Client: How does a binder grip a site where nonpolar side chains and exposed loop backbone lie among charged residues? My target is a DUF1508 domain-containing protein from Actinophytocola.

Target sequence: MTPRFRFRRLPDGTIGWMLLGGNNRLIGMAATGSPTPAKAVSGAERAREVVATADITFMVADDRLWYWRIHDAGVLIAVSASGFARRLDALRAAKRFIRAATTAHVQLGVVTVPDRVRERPGPSRTGTR

Starting minibinder, 81 residues: DEAEKVFEEFKKLKNEIEELLKQGKYKEAAEKNRETLQKMVPYLVDYMVAKLEPGGKPSKKGEELYKKMKELNKKVREAEQ

Predicted complex (target, then binder):
Amino acid sequence: MTPRFRFRRLPDGTIGWMLLGGNNRLIGMAATGSPTPAKAVSGAERAREVVATADITFMVADDRLWYWRIHDAGVLIAVSASGFARRLDALRAAKRFIRAATTAHVQLGVVTVPDRVRERPGPSRTGTR
Amino acid sequence: DEAEKVFEEFKKLKNEIEELLKQGKYKEAAEKNRETLQKMVPYLVDYMVAKLEPGGKPSKKGEELYKKMKELNKKVREAEQ
């Protein structure tokens, strides 16, 4: 299955794109929502064109996990869907996102897509390695 | 040497894209540019990772490819209606 952009309505009423990988895994997301589905589609198409020449940065969130962020000309355009225990893991995930995004097709339609919960329905134990 | 082969292929494809733009074939130029980008992604990403990982050694050819691919993307996008 090839990577694809899908679109969901966000809580604020805007439309955000999501990049799904070959196993229907959520890899990355638009940093901000768009006011219309058409603009969200344009945003995904723009991301496809620019992410391989964009800038990658990292942050540590309140959950103490590393998240990658991708900027085009100083504008934040994409963020990781999940956090990572190590910065190098986040860097590797950003690599996967960029490779998938540049080959992804756009799947039209606005859906509600629940997070995949196969690994994180809730805390099961403290951070084992 | 492998970097030289990739960069020479990029220059060939860039010239083809620029010729399509001169002919006013903007959709064809955009399609060719997307194909070119897809071919270059592994090398672009390797450069970006090498810049960011500890002890990484980003190459001059990788940096040049990154800058020129970014410039080409901008040119193609600005030419589209």
């Amino acid at each position: 299955m090839t990577p694809r952009f899908r679109f969901r309505r966000l809580p604020d009423g805007t439309i955000g794109w999501m990049l799904l990988g070959g196993n229907n895994r959520l890899i990355g997301m638009a940093a901000t929502g768009s006011p219309t589905p058409a603009k969200a589609v344009s945003g995904a198409e723009r991301a496809r064109e620019v992410v391989a020449t964009a800038d990658i940065t990292f942050m540590v969130a309140d959950d103490r996990l590393w998240y990658w962020r991708i900027h085009d000309a100083g504008v934040l355009i994409a963020v990781s869907a999940s956090g990572f225990a190590r910065r190098l893991d986040a860097l590797r995930a950003a690599k996967r996102f960029i490779r998938a995004a540049t080959t992804a097709h756009v799947q039209l339609g606005v859906v509600t897509v629940p997070d995949r919960v196969r690994e994180r329905p809730g805390p099961s134990r403290t951070g084992t390695r | 040497d492998e970097a030289e082969k990739v960069f020479e292929e990029f220059k060939k494809l860039k010239n083809e894209i620029e010729e399509l733009l001169k002919q006013g074939k903007y959709k064809e130029a955009a399609e060719k540019n997307r194909e070119t980008l897809q071919k270059m992604v592994p090398y672009l990403v390797d450069y970006m990772v090498a810049k960011l990982e500890p002890g990484g050694k980003p190459s001059k050819k990788g940096e040049e490819l990154y800058k020129k691919m970014k410039e080409l993307n901008k040119k193609v996008r600005e030419a589209e209606q």

Consultant: It has to cover the nonpolar surface while accommodating the polar groups around it. All structures and binding effects here come from computation, not measurement. Initially, binder helix 2 lies along target I56, L91, K95 and I98, while helix 3 meets the target loop around T53.

Client: What does K to L at position 11 of the binder do?

Consultant: Predicted binding is improved, and this mutant becomes the best design so far. Neither residue holds a contact with the target from helix 1, so the interface offers no explanation. Leucine may stabilize the binder's own fold.

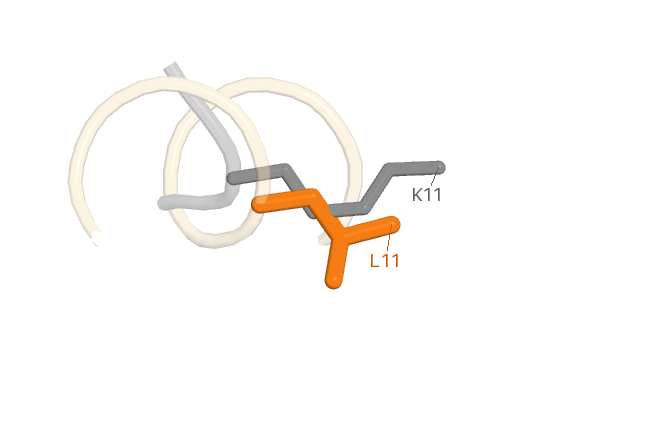
K to L at position 11, old side chain gray and new orange; target residues, blue in close-ups, are too distant to appear here. Only one of the repeated predictions is pictured each time, with dashes for its possible hydrogen bonds; some don't hold up in repeat predictions, and the text doesn't count them.

Client: With L11 in place, what about E to Q at position 80?

Consultant: The substitution is predicted to be neutral, so E80 stays. It removes a negative charge from helix 3, where neither side chain steadily engages the target.

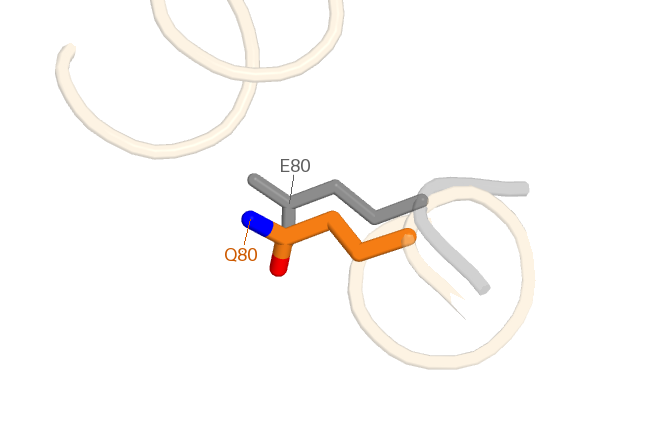
E to Q at position 80, with no target residue near enough to draw.

Client: And reversing a charge, with E to K at position 78?

Consultant: Predicted binding is unchanged, and E78 is retained. This helix 3 position has no lasting target partner with either charge, which probably explains its indifference.

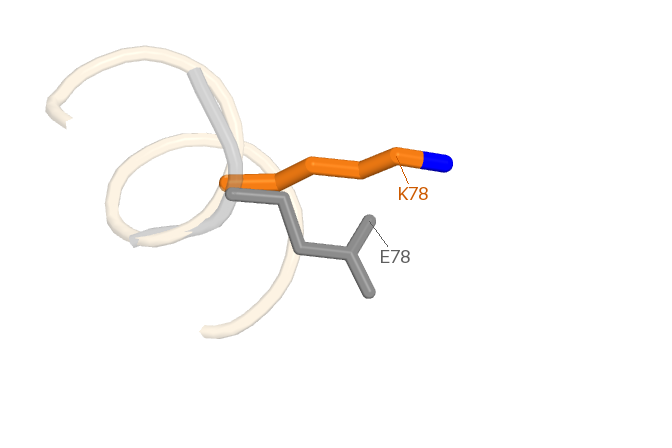
E to K at position 78, with no target residue within drawing range.

Client: How does Y to H at position 66 fare?

Consultant: It gives a predicted gain and is carried forward. On helix 3, tyrosine rests against target T53 and hydrogen-bonds to the backbone of T53 and A54. Histidine keeps the packing and the A54 bond, while binder Q38 loses its bond to target T102. The smaller ring may suit the loop, but the contacts alone do not explain the gain.

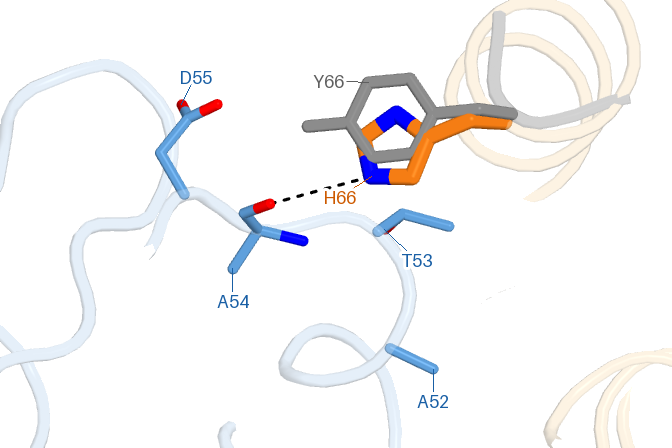
Y to H at position 66, beside target A52, T53, A54 and D55.

Client: What happens with M to Q at position 48?

Consultant: Predicted binding is reduced, so M48 stays. From helix 2, methionine nestles against target A52, I56 and I98. Glutamine keeps only I56 of these, adding a hydrogen bond to the target's A54 backbone. That bond apparently fails to repay the lost nonpolar packing and the cost of taking an amide out of water.

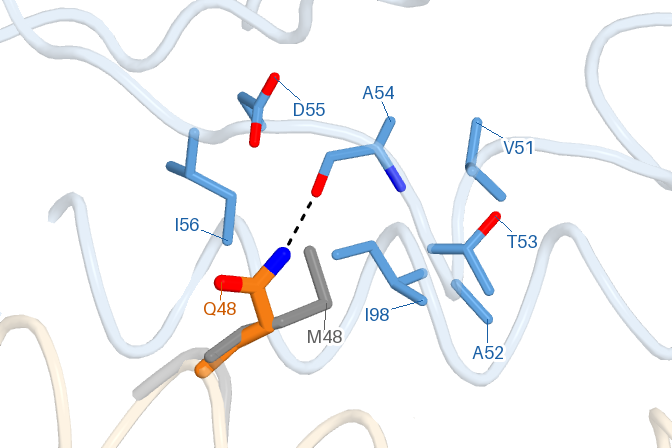
M to Q at position 48, with target residues including A52, A54, I56 and I98.

Client: What about K to I at position 70?

Consultant: There is a large predicted loss, and the mutant is dropped. Both side chains touch target T53 from helix 3. Elsewhere, binder M48 loses target I98 and binder H66 loses its bond to target A54, although binder Q38 regains target T102. The branched isoleucine may shift how the whole binder sits.

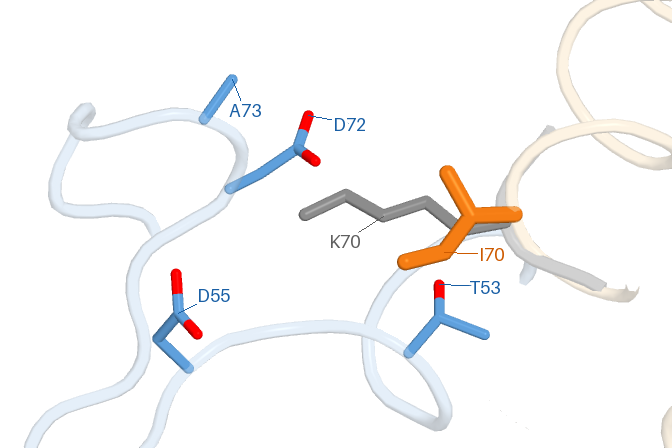
K to I at position 70, near target T53, D55, D72 and A73.

Client: And D to S at position 46?

Consultant: That is predicted to be deleterious, so D46 remains. Aspartate on helix 2 forms a salt bridge with target K95, whereas uncharged serine finds no steady partner. Losing that charge pair is the likely cause.

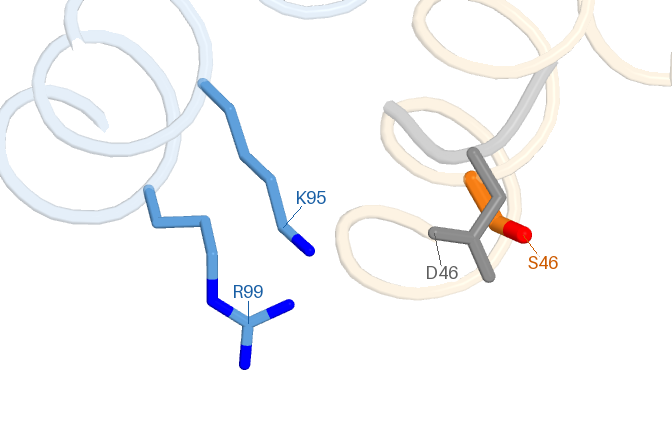
D to S at position 46, with target K95 and R99.

Client: What comes of M to L at position 69?

Consultant: Predicted binding is sharply reduced, and M69 is kept. Leucine on helix 3 still meets target T53, and binder H66 gains a bond to that residue's backbone, but binder D46 loses its salt bridge to target K95. Perhaps a branched side chain cannot fit as flexible methionine does without displacing the binder.

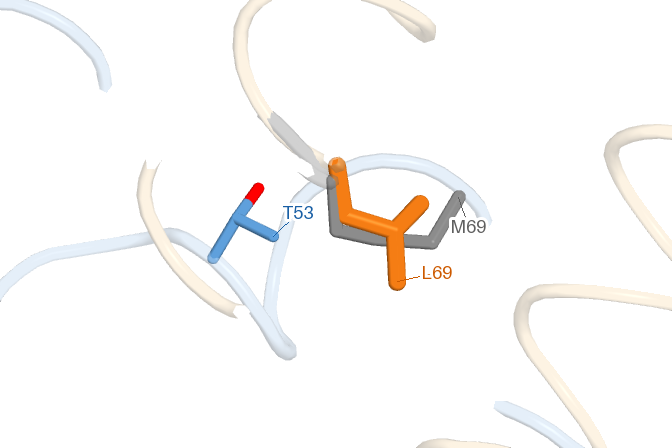
M to L at position 69, next to target T53.

Client: How about V to W at position 49?

Consultant: It is predicted to be strongly deleterious, so V49 stays. Valine on helix 2 sits against target L91 and K95. The tryptophan mutant cannot be placed reliably on the target, leaving its contacts unknown; the ring may simply be too bulky.

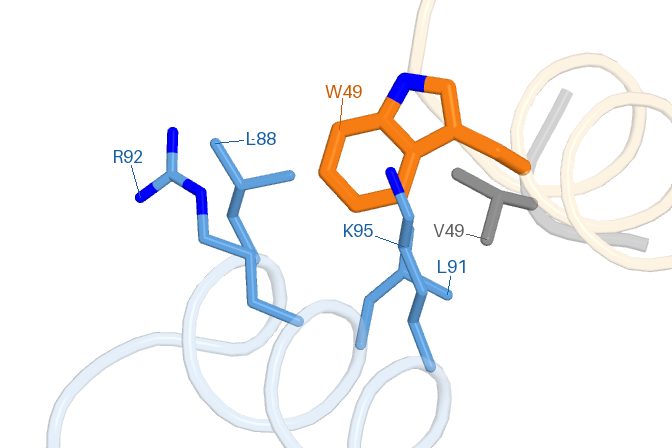
V to W at position 49, with target L88, L91, R92 and K95.

Client: What does P to G at position 42 do?

Consultant: Predicted binding is improved, and G42 joins L11 and H66 in the best design so far. Both residues only graze target R99. Binder R34 now lies against the like-charged target R48 and binder L37 reaches target T102, though binder H66 loses its bond to target A54. Proline interrupts helical hydrogen bonding, so removing it plausibly lets helix 2 settle better.

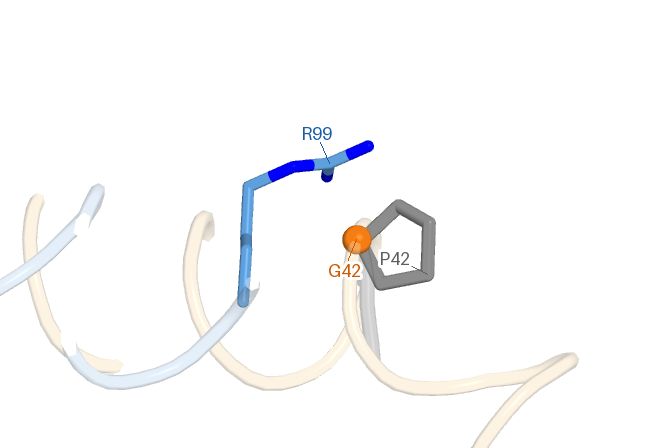
P to G at position 42, near target R99.

Client: On that background, what about V to F at position 49?

Consultant: The predicted loss is large, so valine is retained. Phenylalanine keeps target L91 and K95 and adds I56, A94 and I98. However, binder V41 and L44 lose target I98 and A52, respectively, and the salt bridge to target K95 passes from binder D46 to E53. As with tryptophan, bulk seems the problem: one residue can gain contacts at its neighbors' expense.

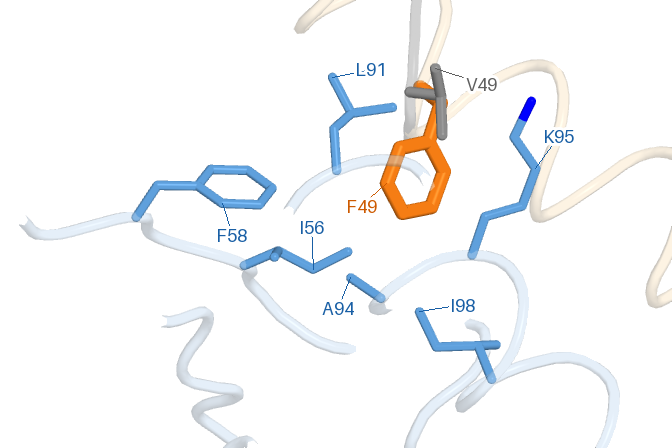
V to F at position 49, among target I56, F58, L91, A94, K95 and I98.

Client: And V to Y at position 45?

Consultant: Predicted binding is greatly reduced, and V45 stays. This helix 2 valine fits against target K95, I98 and R99. With tyrosine, no trustworthy bound arrangement emerges, suggesting too little room for a large ring.

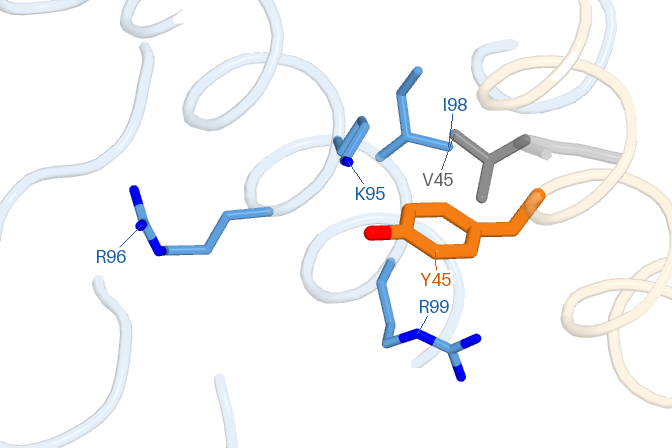
V to Y at position 45, with target K95, R96, I98 and R99.

Client: How does L to M at position 44 turn out?

Consultant: It brings a predicted loss and is set aside. Either side chain touches target A52 from helix 2, and binder H66 even gains a bond to that residue's backbone. The contacts leave this loss unexplained.

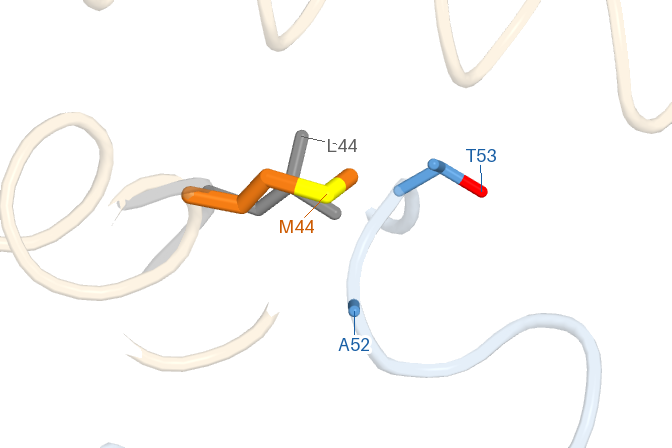
L to M at position 44, beside target A52 and T53.

Client: What about A to N at position 3?

Consultant: Predicted binding is unchanged, so A3 remains. Neither residue makes a persistent target contact from helix 1.

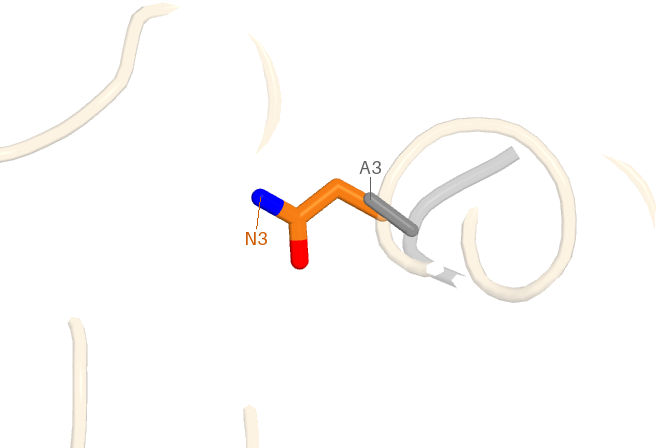
A to N at position 3, with no target residue close enough to show.

Client: What follows from R to L at position 34?

Consultant: The mutant is predicted to be neutral, and R34 stays. Leucine on helix 2 preserves packing against target R48 while removing a close pairing of positive charges, and binder N73 gains a hydrogen bond to target T53. The apparent repulsion probably costs little.

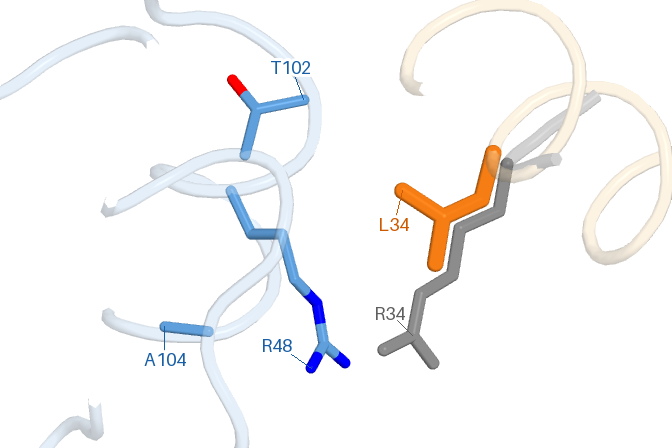
R to L at position 34, with target R48, T102 and A104.

Client: And G to E at position 42?

Consultant: There is no clear predicted gain or loss, so G42 is kept. Where glycine hardly reaches target R99, glutamate lies against it and forms a salt bridge, but binder V41 loses target I98. These effects may cancel. The tie also fits the idea that removing proline is what matters here.

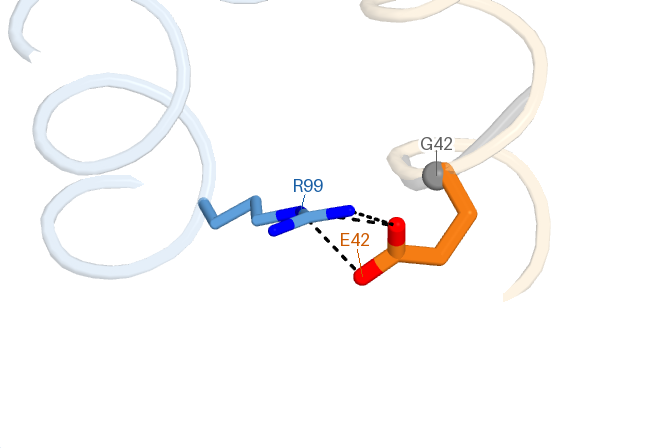
G to E at position 42, alongside target R99.

Client: What does H to F at position 66 do?

Consultant: It leaves predicted binding unchanged, and H66 stays. Both rings rest on target T53, while binder L37 replaces L44 against target A52. Phenylalanine's side chain lacks hydrogen-bonding groups, so these seem dispensable here. Both residues lack tyrosine's hydroxyl, which might matter, although the two comparisons use different backgrounds.

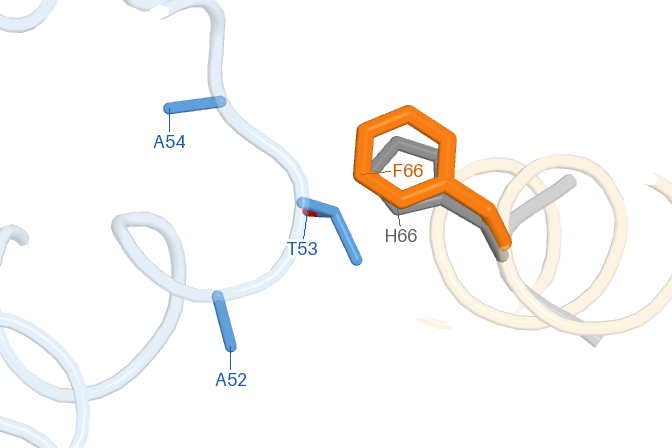
H to F at position 66, with target A52, T53 and A54.

Client: Which design is best overall?

Consultant: The one combining K to L at position 11, Y to H at position 66 and P to G at position 42. Its predicted binding is greatly improved over the start, and its interface is modelled with confidence.

Final sequence: DEAEKVFEEFLKLKNEIEELLKQGKYKEAAEKNRETLQKMVGYLVDYMVAKLEPGGKPSKKGEELHKKMKELNKKVREAEQ

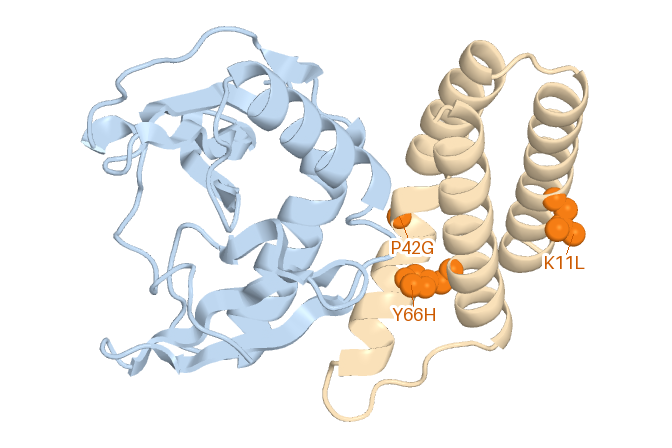
The final complex, target pale blue and binder pale orange, with side chains that differ from the start as orange spheres.

Client: So what does this target want from a binder?

Consultant: The predictions favor a proline-free helix 2 with a closely fitted nonpolar face. That means compact V45 and V49 against target L91, K95 and I98, flexible M48 spanning target A52, I56 and I98, and L44 on target A52. Binder L37, V41 and L52 extend this face, though no mutant tests them. An acidic side chain at binder position 46 is favored opposite target K95.

On helix 3, they favor histidine or phenylalanine at position 66, with unbranched M69 and K70 around target T53. They disfavor large aromatics at binder positions 45 and 49, glutamine at 48, methionine at 44, serine at 46, leucine at 69 and isoleucine at 70. Preserving the fit of both helices appears to count for more than adding contacts at any one position.